The target is a TIGR03668 family PPOX class F420-dependent oxidoreductase from Actinomycetes.

Target sequence: MPEHGRAGSRSVGDGNYSVHRRVTPEQTRQRFADARVARLATADADGRPHLVPMVFALAGDTIYSAVDAKPKRSSSLRRLANIAANPRVAVLVDHYDDDWEALWWVRADGSGRILDADEPESGDAIARLVARYSPYRARPPQGPVVAIDVARWSSWSAAGV

Starting minibinder, 80 residues: GKEERNRELIKEYKELKKKVAVAEKKFLKEYAIAEKAAKKSKDGLPPEKEYSKKMKAWSKMTKYLVKKAAVLAKYKRLNR

Backbone model:
């Protein structure tokens, strides 16, 4: 994907062609928050990368995701082990459209924490996930929660917005 | 010293490895029970009892797994 966009800002008094604006920090977080699936990058102690899709909820600058209880080839165990060994993570959401002027992505770079299900912060995270995803309403997550404290938001858009 | 810290980390790692193995066997058993029960249910979901046992076993296994990974990472940092 091309990386020619920039964060936009709004200006007053300019002509229409000059009002193309960079995405604000709040607009960047909102684009991330509205996405339904993100890609979580973790690495082990030696830096070996691991990348998986995840559903999530954003609260302020903290991203929450529940870890699925599945036995075979489960990426759930890898992300837990990786975060325990190396808390540096990245999370990407993006938008693809055949109209390449509509392309954008948002990346969160931060630090992962693993919360036990009985912690108060886990309760809040689970409530947020239940609100966003109907499968969780039927069976709320009861396992560990990954919490990601975002240190840096980065974004790009083809139209500069 | 460092030698004593390393021996304690190695001992803790081996103990956690055993706990993970035991907890994994329990989780796999409860997972299979919950999956079988889900196939018999009207909504395709495991009944509350089987679901709760599966999730309790999962939580116990993942707690030990996380502790084991953290111990190994600490050992690697001290010996870098």
């Amino acid at each position: 994907m091309p990386e020619h966009g920039r964060a936009g800002s709004r200006s007053v008094g300019d002509g229409n062609y000059s009002v193309h604006r960079r995405v604000t920090p709040e607009q960047t977080r909102q684009r991330f928050a509205d996405a339904r699936v993100a890609r979580l990058a973790t690495a082990d102690a030696d830096g070996r990368p691991h990348l998986v899709p995840m559903v999530f909820a954003l609260a302020g600058d903290t991203i929450y995701s529940a870890v699925d209880a599945k036995p075979k080839r489960s990426s759930s165990l890898r992300r837990l082990a990786n975060i325990a060994a190396n808390p540096r993570v990245a999370v990407l959401v993006d938008h693809y459209d055949d109209d390449w002027e509509a392309l954008w992505w948002v990346r969160a770079d931060g630090s992962g924490r693993i919360l036990d299900a009985d912690e108060p912060e886990s309760g809040d995270a689970i409530a947020r996930l239940v609100a966003r995803y109907s499968p969780y309403r039927a069976r709320p997550p009861q396992g560990p929660v990954v919490a990601i404290d975002v240190a840096r938001w980065s974004s790009w858009s083809a139209a500069g917005v | 010293g460092k030698e004593e810290r390393n021996r304690e980390l190695i001992k803790e790692y081996k103990e956690l490895k055993k706990k993970v193995a035991v907890a994994e066997k329990k989780f796999l058993k409860e997972y299979a029970i919950a999956e079988k029960a889900a196939k018999k249910s009207k909504d395709g979901l495991p009944p509350e009892k089987e679901y709760s046992k599966k999730m309790k076993a999962w939580s116990k296994m993942t707690k030990y797994l996380v502790k084991k990974a953290a111990v190994l990472a600490k050992y690697k940092r001290l010996n870098r």

Nothing here was measured in a lab; the structures and all effects on binding are a model's predictions.

What does phenylalanine in place of the binder's Thr62 do? Predicted binding is much weaker. Thr62 sits on the binder's second helix, against the target's Leu80 and Pro144. With phenylalanine there, the model cannot place the binder reliably, so there are no new contacts to inspect. The likely problem is a large ring in a space that suits a small side chain. The starting design remains the parent sequence, on which the next variant is built.

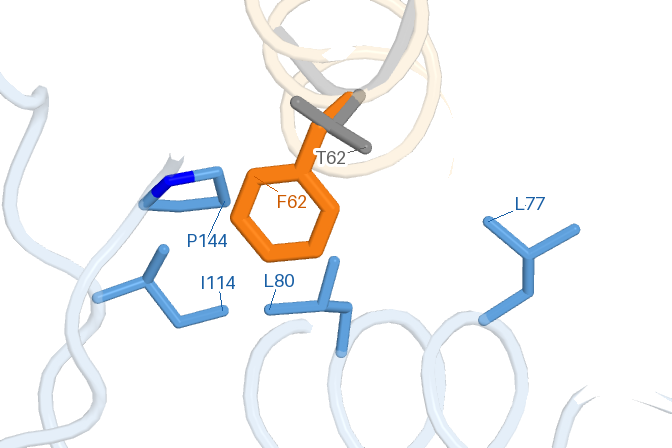
Phenylalanine in place of Thr62, overlaid on the parent's pose, with the old side chain gray, the new one orange and target residues Leu77, Leu80, Ile114 and Pro144 blue. The close-ups each come from a single predicted structure, whose polar contacts are dashed; the text goes by what most predictions agree on, which may be fewer bonds.

How does the binder fare with leucine in place of Glu48, methionine in place of Tyr51, isoleucine in place of Thr62 and proline in place of Arg77? Its predicted affinity is far lower, and the edits are dropped. In the parent sequence, Glu48 forms a salt bridge with target Arg139, while Tyr51 rests against target Arg139 and Gln142 and hydrogen-bonds to the backbone of Pro140. Binder Arg77 only grazes target Ala85. The variant has no dependable pose; lost polar contacts, crowding at position 62 and a proline within a helix could each contribute.

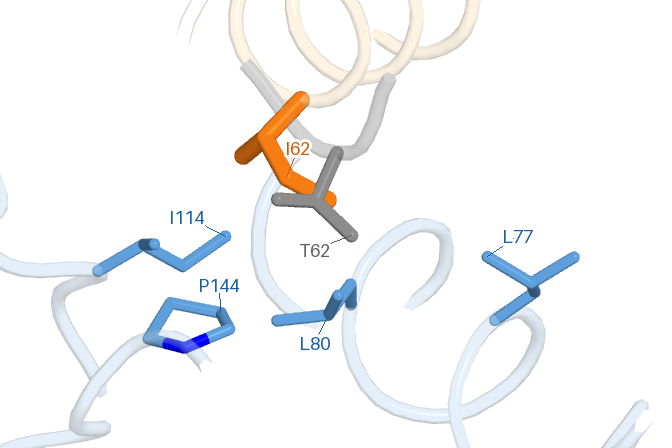
Isoleucine in place of Thr62, beside target Leu77, Leu80, Ile114 and Pro144.

What about glutamate in place of Tyr51, valine in place of Trp58, lysine in place of Ala69 and asparagine in place of Lys76, all on the second helix? This variant is predicted to bind much more weakly, with no clear docking position, and is discarded. Binder Trp58 had covered the target's Asp68, Ala69, Ser76 and Leu77, a patch that valine is probably too small to span. The binder's own Ala69 had met target Ala81, and its Lys76 had paired with target Asp46. With Tyr51 gone too, no single edit can take the blame.

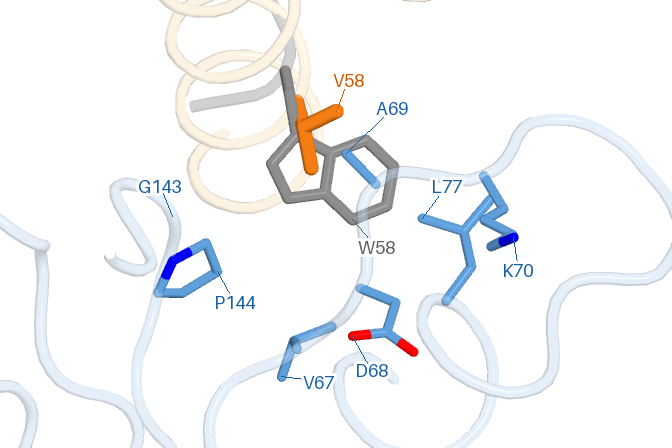
Valine in place of Trp58, overlaid on the parent's pose near target Val67, Asp68, Ala69, Leu77 and Pro144.

Does glutamate in place of the binder's Lys74 matter? Predicted binding is about the same, and lysine stays. Neither side chain keeps up a contact with the target from this spot on the second helix, which probably explains why reversing the charge is tolerated.

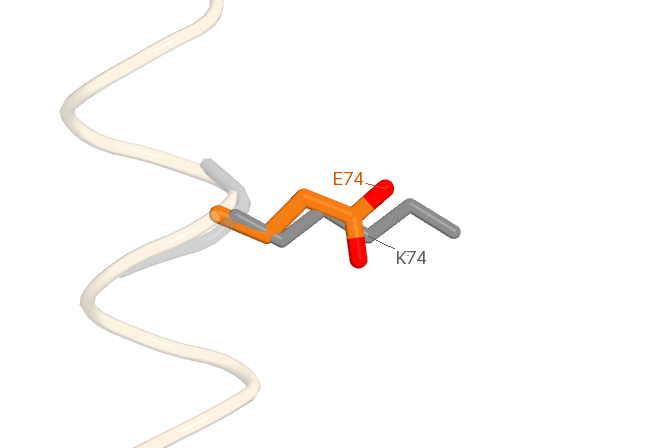
Glutamate in place of Lys74, with no target residue near enough to draw.

And tyrosine in place of Lys63, on the same helix? Predicted affinity hardly moves, so the parent sequence stands. Lysine's salt bridge to target Asp116 gives way to a glancing touch from the tyrosine, while binder Trp58 picks up target Pro144. Either the salt bridge is worth little or the new packing offsets its loss.

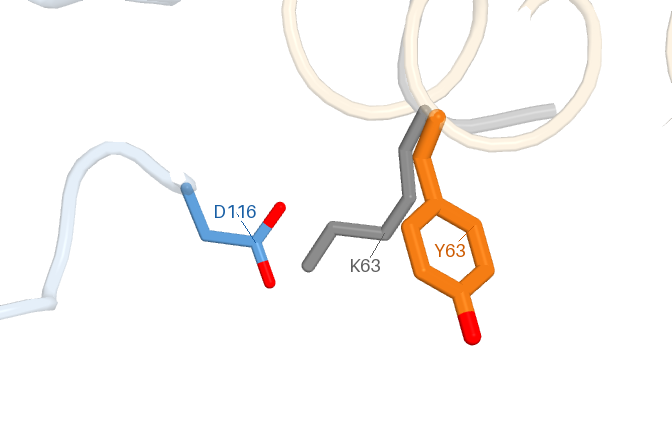
Tyrosine in place of Lys63, next to target Asp116.

What happens with tryptophan in place of the binder's Glu48? Much weaker binding is predicted, and the edit is left behind. It removes the charge that paired with target Arg139 and puts the largest side chain near the start of the second helix. The model finds no convincing arrangement of the complex, so the contacts cannot say which change matters.

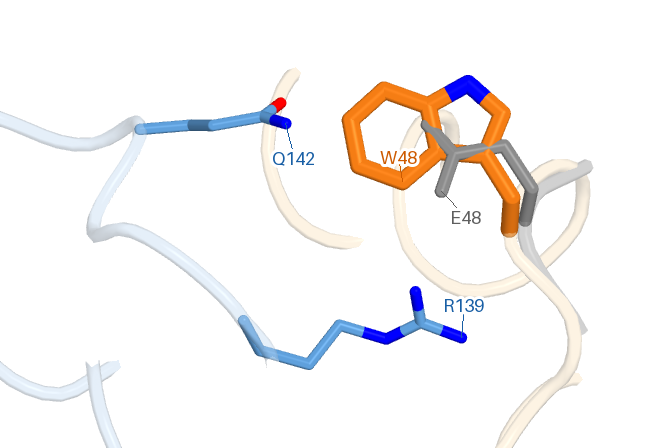
Tryptophan in place of Glu48, overlaid on the parent's pose beside target Arg139 and Gln142.

What comes of glutamine in place of the binder's Met55? Predicted binding is much stronger, and this variant becomes the parent sequence. From the second helix, methionine lay against target Ala69 and Gln142; glutamine keeps only Gln142. The gains appear elsewhere in the binder. Leu45 now leans on target Arg139, Tyr51 gives up its packing against target Gln142 and hydrogen-bonds to the backbone of Arg139, and Trp58 hydrogen-bonds to the backbone of target Val67. A polar side chain of similar length may suit this loop surface better and let its neighbors settle.

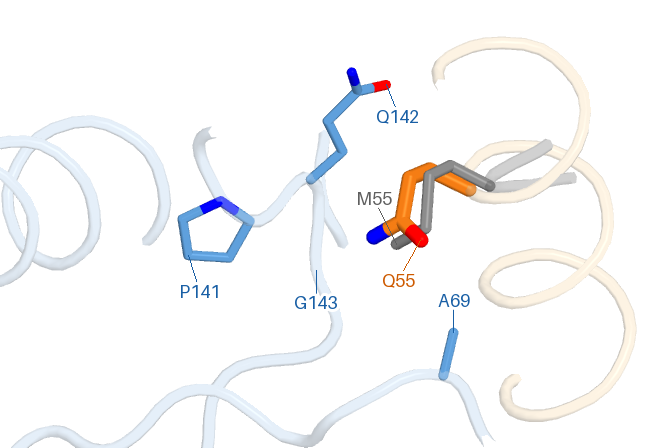
Glutamine in place of Met55, among target Ala69, Pro141, Gln142 and Gly143.

With Gln55 in the binder, what does phenylalanine in place of Glu48 do? Predicted affinity is higher, and the edit is carried forward. In this parent sequence Glu48 only brushes target Arg139, so there is no salt bridge to lose. Phenylalanine lightly touches target Arg139, Pro140 and Gln142, and binder Ser52 gains a hydrogen bond to Gln142. The ring may fit this edge better than tryptophan did, but the two were tried in different parent sequences, so size need not be the reason.

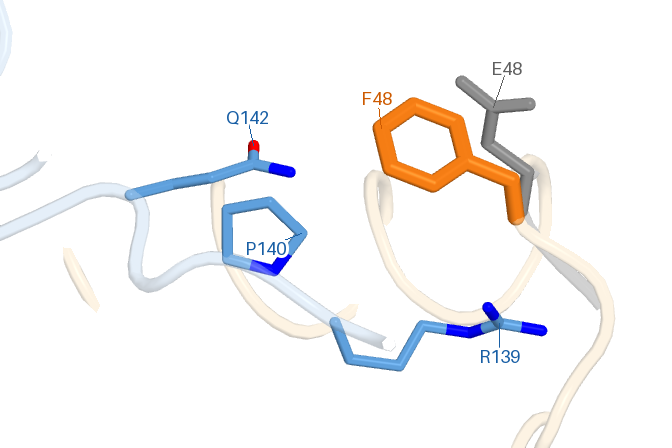
Phenylalanine in place of Glu48, beside target Arg139, Pro140 and Gln142.

Over on the binder's first helix, how does glutamate in place of Val20 fare? It leaves predicted binding essentially unchanged and is not adopted. Valine had no lasting contact with the target, whereas the new glutamate and binder Glu24 both form salt bridges with target Arg73. That arginine also ends up near the binder's positively charged Lys68. Repulsion may cancel the benefit, or these charge pairs may simply add little in water.

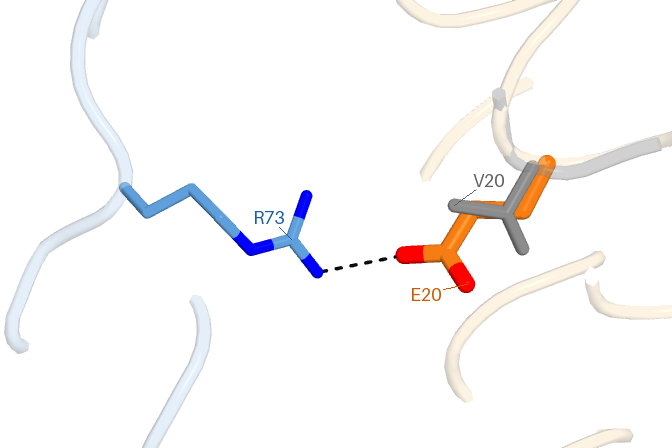
Glutamate in place of Val20, with target Arg73.

What if the binder takes alanine in place of Leu45, aspartate in place of Pro47, valine in place of Ala69 and isoleucine in place of Lys76? The result is a far lower predicted affinity, and none of the edits is kept. The loop between the binder's helices lets go of target Arg139: positions 45 and 47 lose contact, and Pro46 loses its backbone hydrogen bond. The salt bridge from position 76 to target Asp46 goes too. Binder Val69 reaches target Ala85 as well as Ala81, and Trp58 trades target Ser76 for Pro144. The released loop is a plausible cause, though this variant does not isolate it.

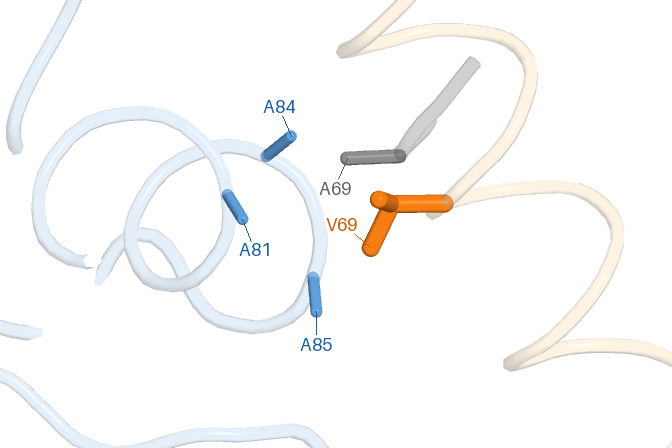
Valine in place of the binder's Ala69, facing target Ala81, Ala84 and Ala85.

Does alanine in place of the binder's Lys18 make a difference? Predicted affinity stays about level, and the parent sequence is retained. This first-helix position has no steady partner on the target with either residue, so trimming it presumably costs the interface nothing.

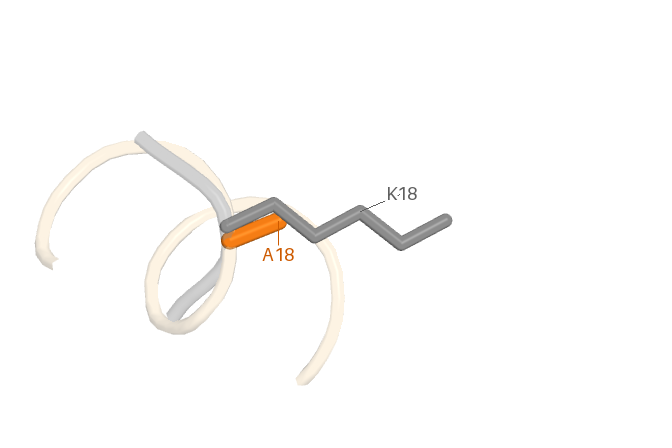
Alanine in place of Lys18, with no target residue close enough to show.

How about isoleucine in place of Tyr51, asparagine in place of Gln55, tryptophan in place of Met61 and methionine in place of Thr62? Predicted binding is far weaker, so these binder edits are set aside. Isoleucine cannot make Tyr51's hydrogen bonds to the target backbone at Arg139 and Pro140, and asparagine has less reach toward target Gln142. The other edits add bulk where Met61 met target Leu77 and Thr62 met target Leu80 and Pro144. Any of these could matter, and the variant's pose is too uncertain to tell.

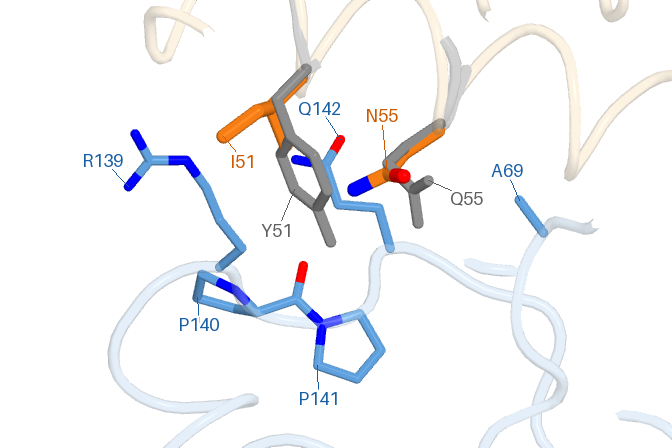
Isoleucine in place of Tyr51 and asparagine in place of Gln55, overlaid on the parent's pose near target Ala69, Arg139, Pro140, Pro141 and Gln142.

What follows from lysine in place of Phe27, glutamate in place of Tyr31, phenylalanine in place of Tyr51 and methionine in place of Thr62? The binder's predicted affinity is much lower, no trustworthy pose emerges, and the parent sequence stays. On the first helix, Phe27 had covered target Ala69, Lys70 and Pro71, with Tyr31 also against that proline. Aromatic rings stack well on proline, and charged side chains are probably poor substitutes. But the variant also removes Tyr51's hydroxyl and lengthens residue 62, so the cause remains open.

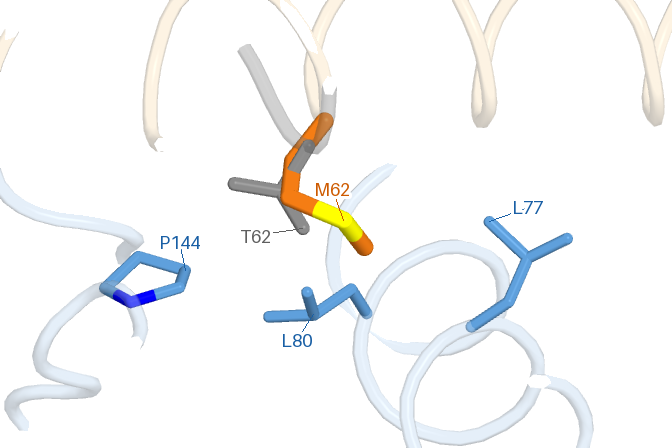
Methionine in place of Thr62, beside target Leu77, Leu80 and Pro144.

What does the binder get from glutamate in place of Val20 together with phenylalanine in place of each of Met61, Tyr64 and Leu65? Stronger predicted binding, and all four edits enter the parent sequence. Phe61 keeps methionine's contact with target Leu77, while Phe65 adds target Leu80 to the Leu77 and Ala81 that leucine touched. Binder Trp58 gains target Pro144, and Lys76 loses its salt bridge to target Asp46. Positions 20 and 64 make no sustained target contact before or after. Since Glu20 alone changed little, fuller coverage of the target's leucines is a reasonable explanation, though no one phenylalanine can be credited.

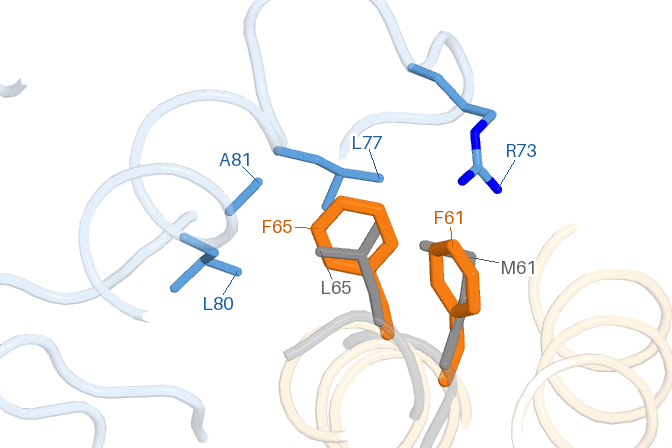
Phenylalanine in place of both Leu65 and Met61, near target Arg73, Leu77, Leu80 and Ala81.

What does tryptophan in place of the binder's Tyr31 do? There is no appreciable change in predicted affinity, and tyrosine stays. The larger ring extends from target Pro71 to Ala69 and Lys70. Binder Phe27 already touches those residues, which may be why the extra contact adds so little.

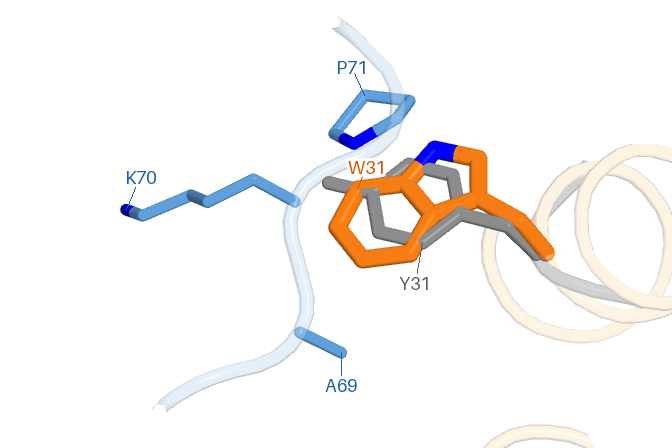
Tryptophan in place of Tyr31, against target Ala69, Lys70 and Pro71.

The best design overall carries Glu20, Phe48, Gln55, Phe61, Phe64 and Phe65. Its predicted binding is much stronger than the starting design's, and its interface is modelled with confidence.

Final sequence: GKEERNRELIKEYKELKKKEAVAEKKFLKEYAIAEKAAKKSKDGLPPFKEYSKKQKAWSKFTKFFVKKAAVLAKYKRLNR

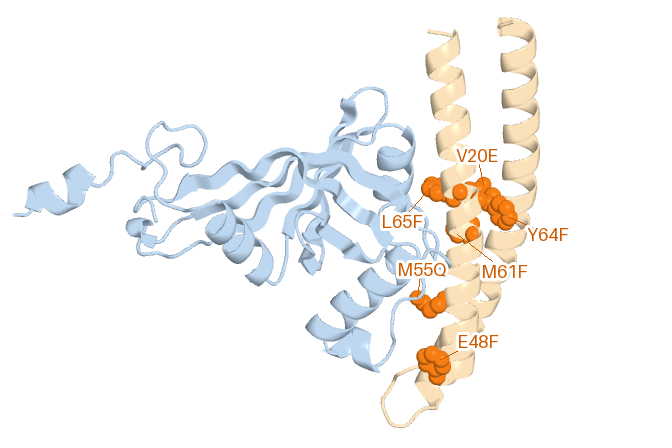
The whole final complex, with the target pale blue, the binder pale orange and the side chains that differ from the start as orange spheres.

For this target, the predictions favor a binder that combines hydrogen bonds to the loops with nonpolar cover for the helix bearing Leu77, Leu80 and Ala81. Along the target loop from Arg139 to Gln142, that means the binder's Leu45, the backbone of Pro46, Tyr51 with its hydroxyl, and Ser52. Glutamine at binder position 55 and, alongside it, phenylalanine at 48 have the clearest support, since each helped as a single edit. Binder Trp58 spans the target's Val67 loop and Leu77, Phe61 and Phe65 cover the target helix, and the rings of Phe27 and Tyr31 meet target Pro71, though the case for these rests mostly on contacts and combined edits.

The predictions also favor keeping the small threonine at binder position 62. They argue against phenylalanine there, against tryptophan at 48 at least alongside Met55, and against combinations that strip the interface aromatics or loosen the hold on target Arg139. Adding or removing salt bridges at the rim appears to matter little to predicted affinity.